The target, the putative auto-transporter adhesin head GIN domain-containing protein from Balneolaceae, poses a problem of mixed chemistry. The site lies mostly on β-strands, where acidic and basic side chains stand among tyrosines and aliphatic groups. Covering a nonpolar group is generally favorable, but stripping water from a charge costs energy unless a partner compensates. How should a 67-residue minibinder meet such a surface?

Target sequence: MKKATYILSALLLTTIFATNAVAQVTHLRTFELKPFNEIVFDSETEIIIIKSTRNQLSISGDSTFIAEFEVENSENKLSFELDKDQSEKVVRVIVEYTTLDRAVTSGSGQYYFVKLDEENLKIYNEDGKISLRGRTDSIKIYSEKGENDFSNLTVKNMLAYLGEAATILEPKNQ

Starting binder: QEKEEKKEKRRKKFKLRKEYRSELASKLDKQEEKESKDKKPNDSNSKEFRKILKKLRKKYEEKLKKI

Predicted complex (target, then binder):
Amino acid sequence: MKKATYILSALLLTTIFATNAVAQVTHLRTFELKPFNEIVFDSETEIIIIKSTRNQLSISGDSTFIAEFEVENSENKLSFELDKDQSEKVVRVIVEYTTLDRAVTSGSGQYYFVKLDEENLKIYNEDGKISLRGRTDSIKIYSEKGENDFSNLTVKNMLAYLGEAATILEPKNQ
Amino acid sequence: QEKEEKKEKRRKKFKLRKEYRSELASKLDKQEEKESKDKKPNDSNSKEFRKILKKLRKKYEEKLKKI
């Protein structure tokens, strides 16, 4: 009985150390961004897009991949692509923006727009899963086959142009 | 060499997707200006949207085959 107790304790400690060792290979990179009002993302992972007082992208994940990660940020646009293999190496992407007029999203990823406070927002969501939380005066959504959750969005005017395979959850409090 | 070819092919595909989405956004903005005279969302707007998507998707797919 004593020998079995010590073996179980040793296995538990080994498991804890192995878990911590894996976490130590995760890296965080931060990009300071030039001003932009349009985003173009193609991803298979979760991306948080949040209104802020600064223009910044933070990405964390596999240290080798994160070191090589690049974004395109010119001509008032921010864009990047994460295919399936790259997306599996990412733990978190957070995009902070000060102004946003247009978003273009594709891929099987999940895009969370939070703290929206806009006047006019245009979204082209080809096939991603998007969720909008906050407010805008006007929104236009074009979606071929995406899942569009607007149930937590406050909006005065909404126009939706949906393909046959696209879905939308409409704002609840109009 | 295989890594470099795969990386270049990924870059070309990314550029094509950006071009497609930019052109689509432009055409949808132009269509929206035409339809603002009606100032109503309806099912006919969805039909015009699908026509624009179908035409541009075909164009994009043809360009992608060359990569």
């Amino acid at each position: 009985m004593k020998k079995a107790t010590y073996i179980l304790s040793a296995l538990l400690l080994t498991t804890i150390f192995a878990t911590n060792a894996v976490a130590q290979v995760t890296h965080l990179r931060t990009f300071e961004l030039k001003p932009f009002n349009e985003i173009v993302f193609d991803s298979e992972t979760e991306i948080i897009i949040i209104k802020s007082t600064r223009n910044q992208l933070s990405i964390s994940g596999d240290s080798t991949f994160i070191a090589e990660f690049e974004v395109e940020n010119s001509e008032n646009k921010l864009s990047f692509e994460l295919d399936k293999d790259q997306s599996e190496k990412v733990v978190r992407v957070i995009v902070e923006y000060t102004t946003l007029d247009r978003a273009v999203t594709s891929g099987s990823g999940q895009y969370y727009f939070v703290k929206l406070d806009e006047e006019n927002l245009k979204i082209y969501n080809e096939d991603g899963k998007i969720s909008l939380r906050g407010r805008t005066d006007s929104i236009k959504i074009y979606s071929e086959k995406g899942e569009n959750d607007f149930s937590n969005l406050t909006v005065k005017n909404m126009l939706a142009y949906l393909g046959e395979a696209a879905t939308i959850l409409e704002p609840k409090n109009q | 060499q295989e890594k470099e070819e795969k990386k270049e092919k990924r870059r070309k595909k990314f550029k094509l997707r950006k071009e497609y989405r930019s052109e689509l956004a432009s055409k949808l903005d132009k269509q929206e200006e035409k339809e603002s005279k009606d100032k109503k969302p309806n099912d006919s707007n969805s039909k015009e949207f699908r026509k624009i998507l179908k035409k541009l998707r075909k164009k994009y797919e043809e360009k992608l085959k060359k990569i």

Every structure and outcome here reflects a computed view of the interface, not a laboratory measurement. Edits are always to the binder, and each trial is compared with its parent, the best design up to that point.

## Trial 1: Positions 18, 45 and 49

Problem: How is predicted binding affected by Lys18Met, Asn45Ser and Phe49His?

Solution: It isn't, really. The edits fall in the binder's first helix, connecting loop and second helix, respectively. Neither the starting design nor this variant can be placed reliably on the target, so there are no contacts to compare. The start remains the parent.

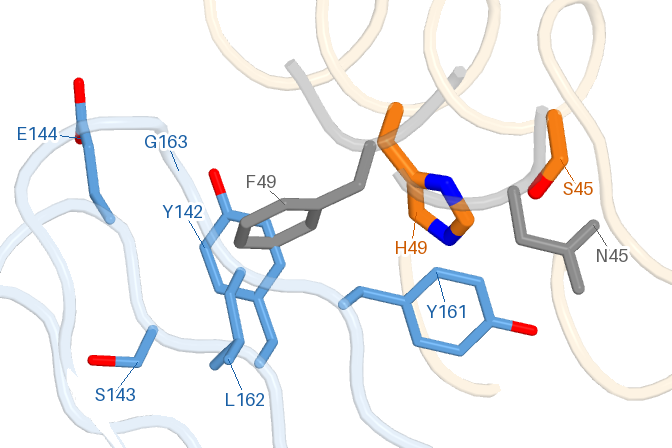
Phe49His and Asn45Ser, with old side chains in gray, new ones in orange, and target residues including Tyr142, Glu144 and Tyr161 in blue. Here and below, any dashes link polar atoms that lie close in one sampled model; only those that persist from model to model count as bonds in the text.

## Trial 2: Positions 14, 38 and 49

Problem: Is the variant with Phe14Arg, Asp38Glu and Phe49Trp predicted to be a stronger or weaker binder than the parent?

Solution: Neither; it is about on par. An added charge and a longer acid in helix 1, with a larger ring in helix 2, still leave the binder without a dependable docking position. The edits are dropped.

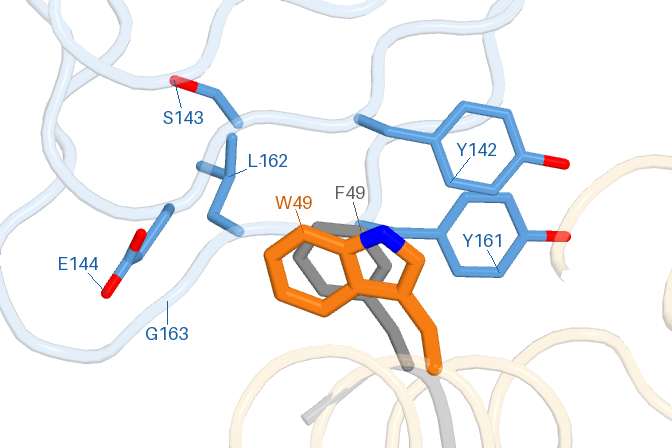
Phe49Trp, shown with target Tyr142, Glu144, Tyr161 and Leu162.

## Trial 3: Positions 18 and 29

Problem: Lys18Arg with Asp29Phe: gain, loss or wash?

Solution: A large predicted gain. The binder now takes a defined position, with helix 1 against the strands. Arg18 forms a salt bridge with target Glu81, while Phe29 rests against target Arg102, Val104, Lys122, Ile123, Tyr124 and Tyr142.

Tyrosine rings and the hydrocarbon stems of basic residues plausibly suit a phenyl ring better than a short, strongly hydrated acid. The edits arrive together, however, so neither can claim the credit alone. Both are carried forward.

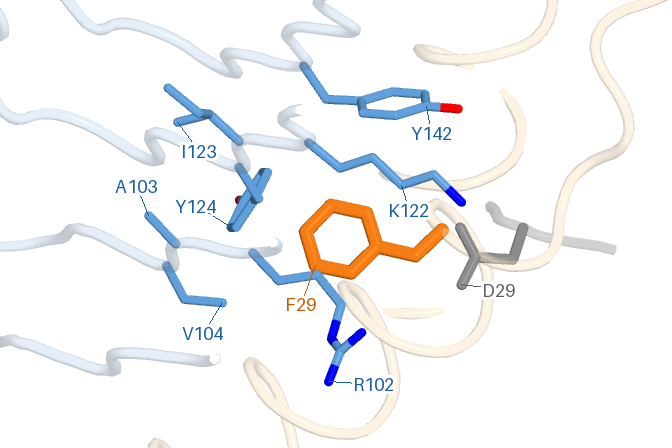
Asp29Phe among target Arg102, Val104, Lys122, Ile123, Tyr124 and Tyr142.

## Trial 4: Positions 24 and 53

Problem: Do Leu24Ile and Leu53Gln cost us anything in binding?

Solution: Yes, predicted binding falls. In helix 1, Ile24 meets target Tyr124 as leucine does. In helix 2, Gln53 keeps the contact with target Glu144 and adds a hydrogen bond to it. Elsewhere, binder Ser46 loses its hydrogen bond to the backbone of target Leu162. Glutamine may support the helix packing less well than leucine, although either edit could be responsible. The parent stays.

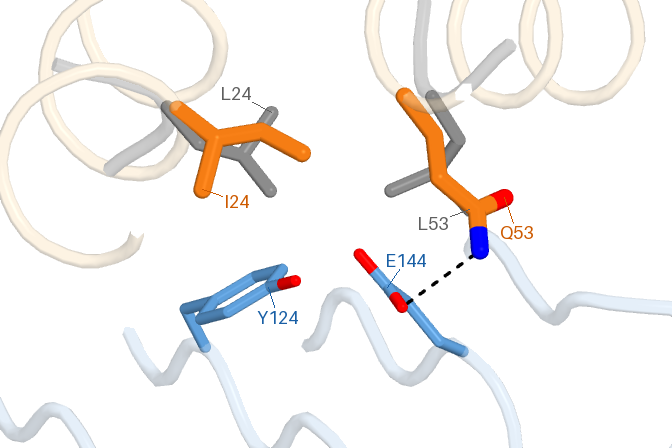
Leu53Gln and Leu24Ile with target Glu144 and Tyr124.

## Trial 5: Position 24

Problem: Does Leu24Met enhance binding to the target?

Solution: No, modelled binding is essentially unaltered. Methionine lies against target Tyr124 just as leucine does, suggesting that either nonpolar chain serves at this spot on helix 1. A new salt bridge from binder Arg17 to target Asp127 brings no evident benefit, and Leu24 stays.

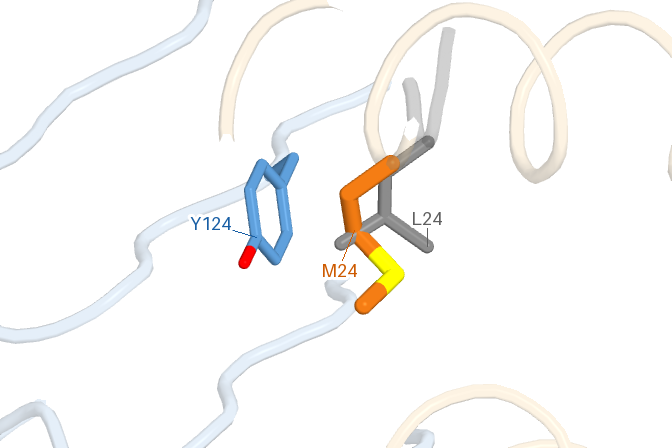
Leu24Met beside target Tyr124.

## Trial 6: Positions 33 and 50

Problem: How do Glu33Asp and Arg50Ser affect predicted binding?

Solution: Hardly at all. The shorter acid in helix 1 preserves the salt bridge to target Lys140, while its packing moves from that lysine to target Leu159. In helix 2, Ser50 gives up arginine's hydrogen bond to the target's Leu162 backbone and its contacts with Gly163 and Glu164. Those interactions appear dispensable here. Neither edit is kept.

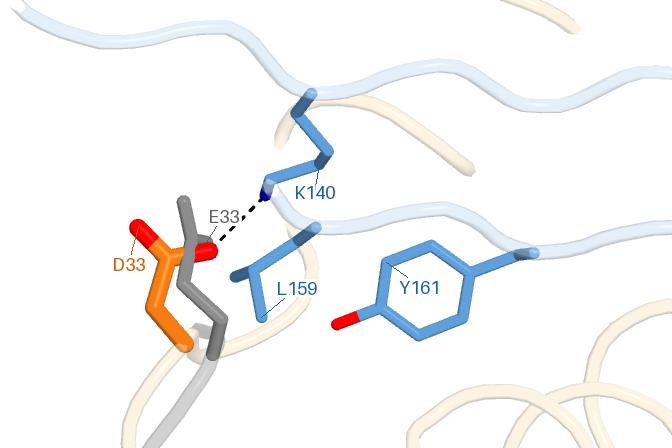
Glu33Asp with target Lys140, Leu159 and Tyr161.

## Trial 7: Position 32

Problem: Is the Glu32Met variant a stronger or weaker binder than the parent?

Solution: Much stronger, by prediction. Glu32, in helix 1, has no lasting contact with the target, whereas methionine reaches target Tyr142, Leu159 and Tyr161. A flexible nonpolar chain can probably cover this patch without the cost of dehydrating a carboxylate.

The binder also shifts. Its Arg11 pairs with target Glu70 and its Phe14 meets target Glu72 and Ser79, while its Arg18 releases the bridge to target Glu81. This single edit joins the parent.

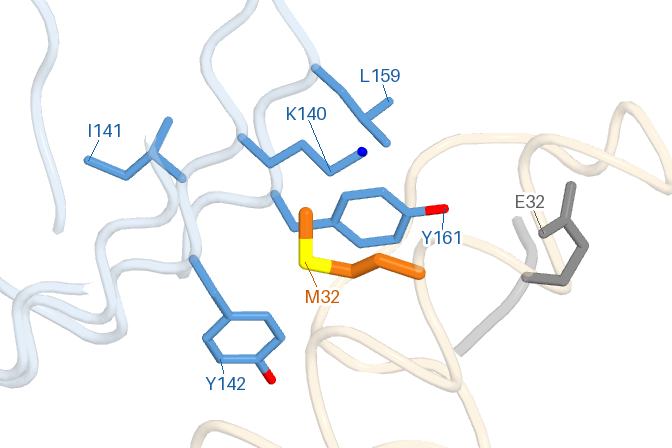
Glu32Met, with the old binder laid onto the new pose, beside target Tyr142, Leu159 and Tyr161.

## Trial 8: Position 25

Problem: A quick check on Ala25Ile: gain, loss or wash?

Solution: A large predicted loss. Alanine's methyl group sits against target Tyr124, but isoleucine meets target Val40 and Val104 instead. The binder moves, separating its Arg11 from target Glu70 and its Phe14 from target Glu72 and Ser79. The likely reading is that helix 1 lies too close to the strands here to fit a branched chain. Ala25 stays.

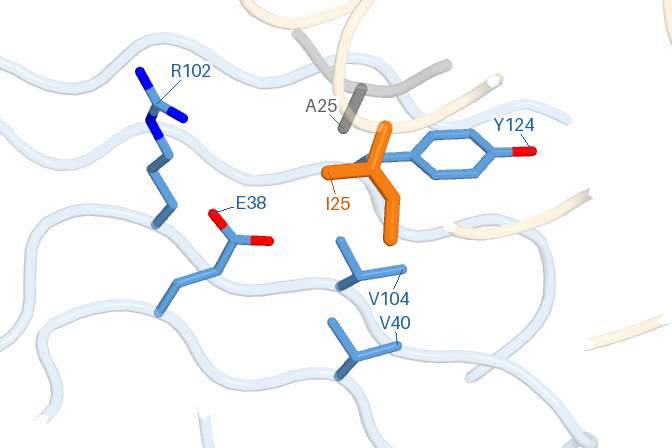
Ala25Ile with target Val40, Arg102, Val104 and Tyr124.

## Trial 9: Position 28

Problem: Does Leu28Arg cost us any binding?

Solution: No cost; predicted binding holds. Like leucine, arginine reaches from helix 1 to target Tyr124 and Tyr142, and it adds a hydrogen bond to the latter. Its hydrocarbon stem presumably stands in for leucine. Meanwhile, binder Arg21 loses salt bridges to target Asp42 and Glu126, which may offset any benefit. The parent is unchanged.

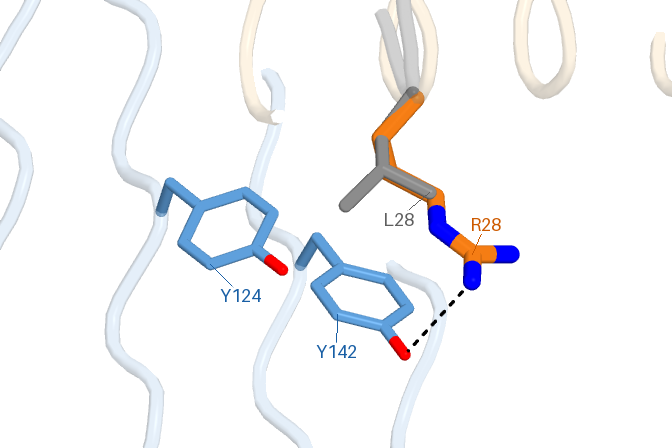
Leu28Arg beside target Tyr124 and Tyr142.

## Trial 10: Positions 25 and 45

Problem: Do Ala25Gly and Asn45Ser enhance binding?

Solution: No, they sharply reduce predicted binding. Gly25 loses alanine's contact with target Tyr124 and only grazes target Val104, and binder Phe29 also leaves that tyrosine. In the loop, Ser45 gives up a faint contact with target Glu164.

Glycine removes a methyl group and tends to loosen helices, making it the likelier cause, though it is not tested alone. Together with Ala25Ile, this suggests a narrow size preference. Both edits are dropped.

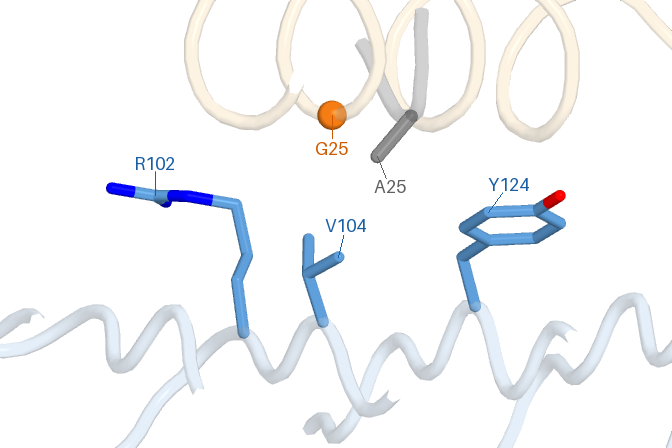
Ala25Gly with target Arg102, Val104 and Tyr124.

## Trial 11: Position 14

Problem: How is computed binding affected by Phe14Ile?

Solution: It scarcely changes. The ring, early in helix 1, spans target Glu72, Ser79, Phe80 and Glu81, whereas isoleucine reaches only Glu81. The wider footprint therefore seems unnecessary, although a new salt bridge from binder Arg18 to target Glu75 may compensate. Phe14 stays.

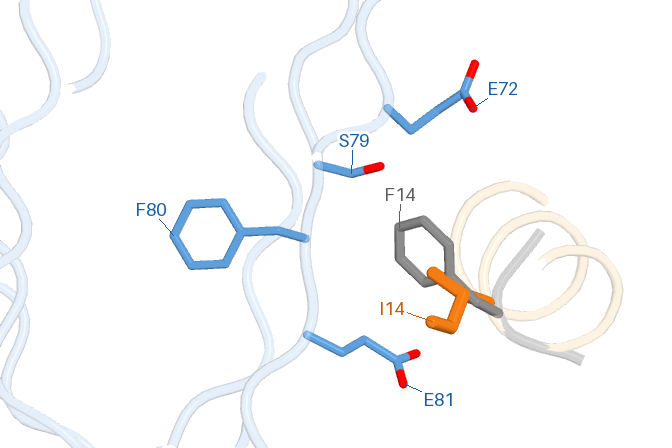
Phe14Ile with target Glu72, Ser79, Phe80 and Glu81.

## Trial 12: Positions 11, 29 and 35

Problem: Do Arg11Ala, Phe29Trp and Glu35Pro make a stronger or weaker binder than the parent?

Solution: A far weaker one, in the prediction. Ala11 loses the salt bridge to target Glu70, and Pro35 loses the hydrogen bond to target Tyr161. As the binder shifts, Trp29 trades target Tyr124, Lys140 and Ile141 for Ala103 and Val104. The lost polar contacts, the bulkier ring and proline's disruption of helix 1 could all contribute. None of the edits is kept.

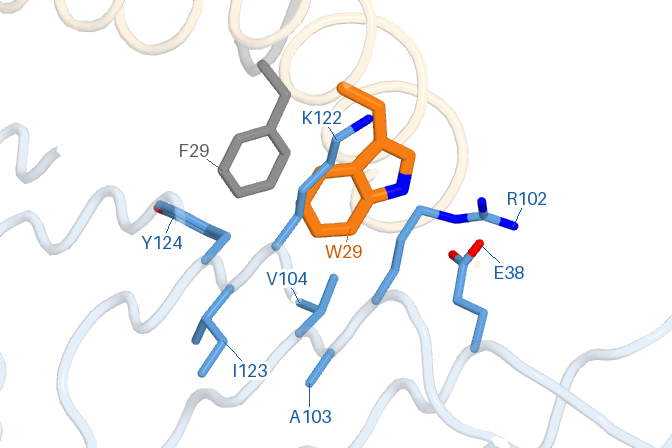
Phe29Trp with target Arg102, Ala103, Val104, Lys122 and Ile123.

## Trial 13: Positions 14 and 32

Problem: Phe14Asn with Met32Val: gain, loss or wash?

Solution: A large loss in modelled binding. Of the ring's partners, Asn14 retains only target Glu81. Val32 touches target Lys140 and Tyr142 but misses Leu159 and Tyr161, which methionine covers. Valine may be too short for that patch, and asparagine too polar for its own position, but the effects cannot be separated. The parent stands.

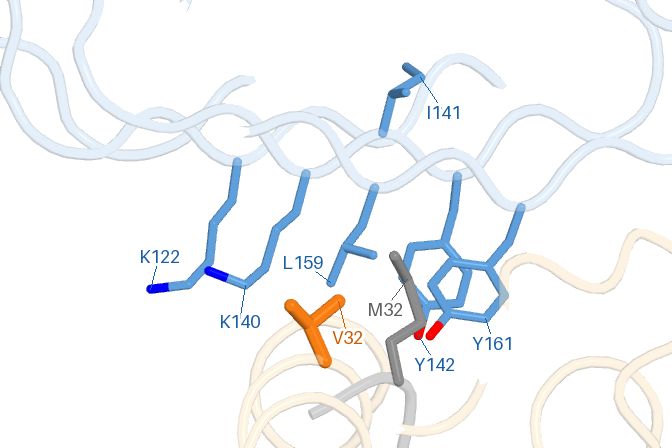
Met32Val with target Lys140, Tyr142, Leu159 and Tyr161.

## Trial 14: Positions 21, 28 and 42

Problem: Is there a cost to Arg21Gln, Leu28Ala and Asn42Lys?

Solution: Yes, predicted binding weakens. In helix 1, Gln21 hydrogen-bonds to target Ser106 and Glu126, but being neutral it cannot keep arginine's salt bridges to target Asp42 and Glu126. Ala28 leaves target Tyr124 and just brushes Tyr142. In the loop, Lys42 loses asparagine's hydrogen bond and packing with target Tyr161. Each edit removes something, so the cause remains open, and all are dropped.

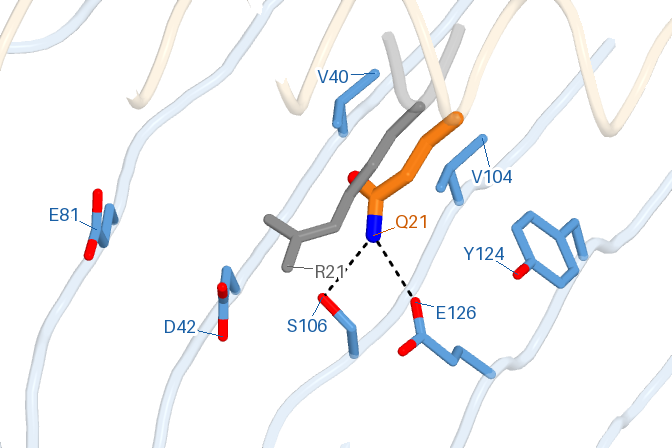
Arg21Gln with target Asp42, Val104, Ser106, Tyr124 and Glu126.

## Trial 15: Position 14 again

Problem: Does Phe14Arg on its own enhance binding?

Solution: No, it reduces computed binding. Despite the acids nearby, arginine forms no salt bridge and merely leans on target Glu81. Isoleucine makes the same contact without penalty, so the smaller footprint does not explain the result. This position may prefer a nonpolar chain once the binder is docked, a preference that the undocked design of Trial 2 would not reveal. Phe14 stays.

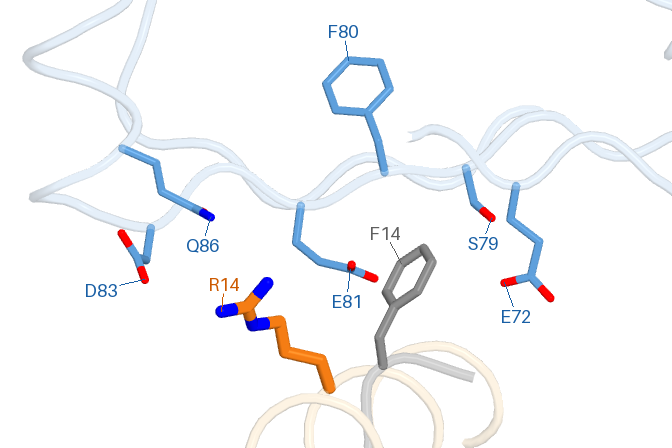
Phe14Arg with target Glu72, Ser79, Phe80, Glu81 and Asp83.

## Trial 16: Positions 28, 35 and 57

Problem: How is predicted binding affected by Leu28Val, Glu35Asn and Arg57Lys?

Solution: Positively. The smaller Val28 still touches target Tyr124 and Tyr142. Asn35 gives up the hydrogen bond to target Tyr161, and position 57 in helix 2 has no persistent target partner before or after.

Elsewhere, binder Ser22 and Ala25 gain contacts with target Arg102, and binder Phe29 with target Tyr142, although binder Arg21 loses its bridge to target Glu126. Valine may let the helix settle more snugly, but no edit is isolated. All three are carried forward.

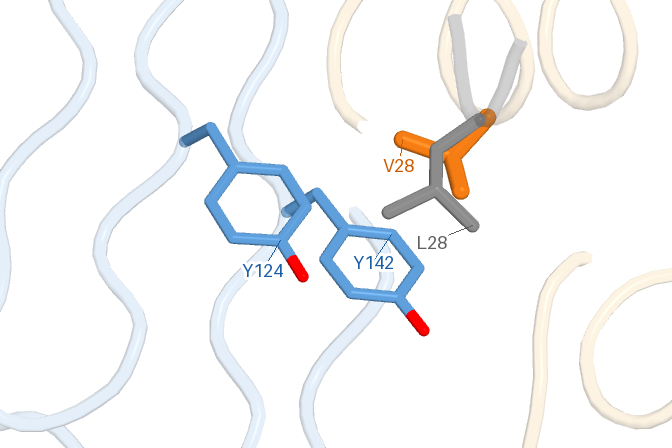
Leu28Val beside target Tyr124 and Tyr142.

## Trial 17: Position 39

Problem: Is the Lys39Ala variant a stronger or weaker binder than the parent?

Solution: Weaker, by prediction. Neither side chain engages the target consistently from this loop position. Yet binder Ser22 and Ala25 lose contacts with target Arg102, and binder Phe29 with target Ile141. The contacts do not explain how the effect travels that far. Lys39 stays.

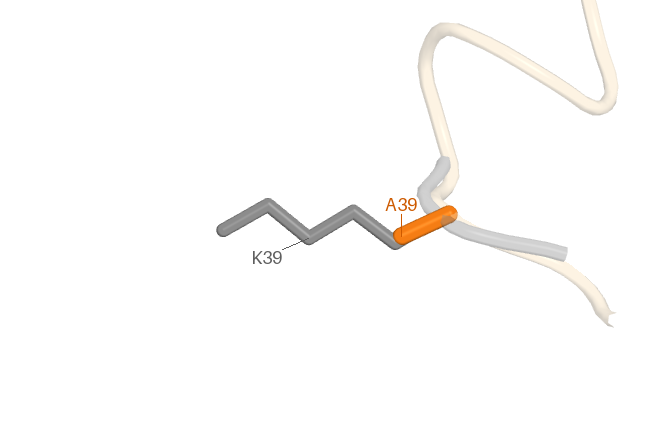
Lys39Ala, with no target residue close enough to draw.

## What this target wants

The best design overall is that of Trial 16: QEKEEKKEKRRKKFKLRREYRSELASKVFKQMEKNSKDKKPNDSNSKEFRKILKKLKKKYEEKLKKI

It carries Lys18Arg, Leu28Val, Asp29Phe, Glu32Met, Glu35Asn and Arg57Lys. Its interface is modelled with confidence, and it is predicted to bind far better than the start.

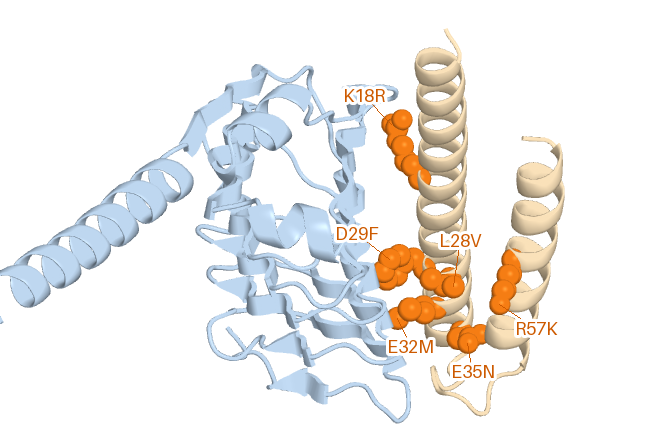
The whole final complex, with the target in pale blue, the binder in pale orange and side chains that differ from the start as orange spheres.

The predictions favor a helix that lays nonpolar side chains over target Tyr124, Tyr142, Leu159 and Tyr161. On the binder, that means a long, flexible chain at 32, the best-isolated gain, and phenylalanine at 29. Position 25 favors alanine, 24 accepts leucine or methionine, and 28 appears to need enough side chain to reach target Tyr124 and Tyr142. Position 14 favors a nonpolar group despite its acidic neighbors, and Phe49 adds packing from helix 2.

Around this core, the favored design pairs charges: binder Arg11, Arg17, Arg18 and Arg21 face target Glu70, Glu81, Glu72 and Asp42, and binder Glu33 meets target Lys122 and Lys140.

The predictions disfavor bulk at binder position 25, arginine at 14 and alanine at 39. With less certainty, because they come only in combination, they also disfavor glycine or proline in the contact helix, tryptophan at 29 and a short chain at 32.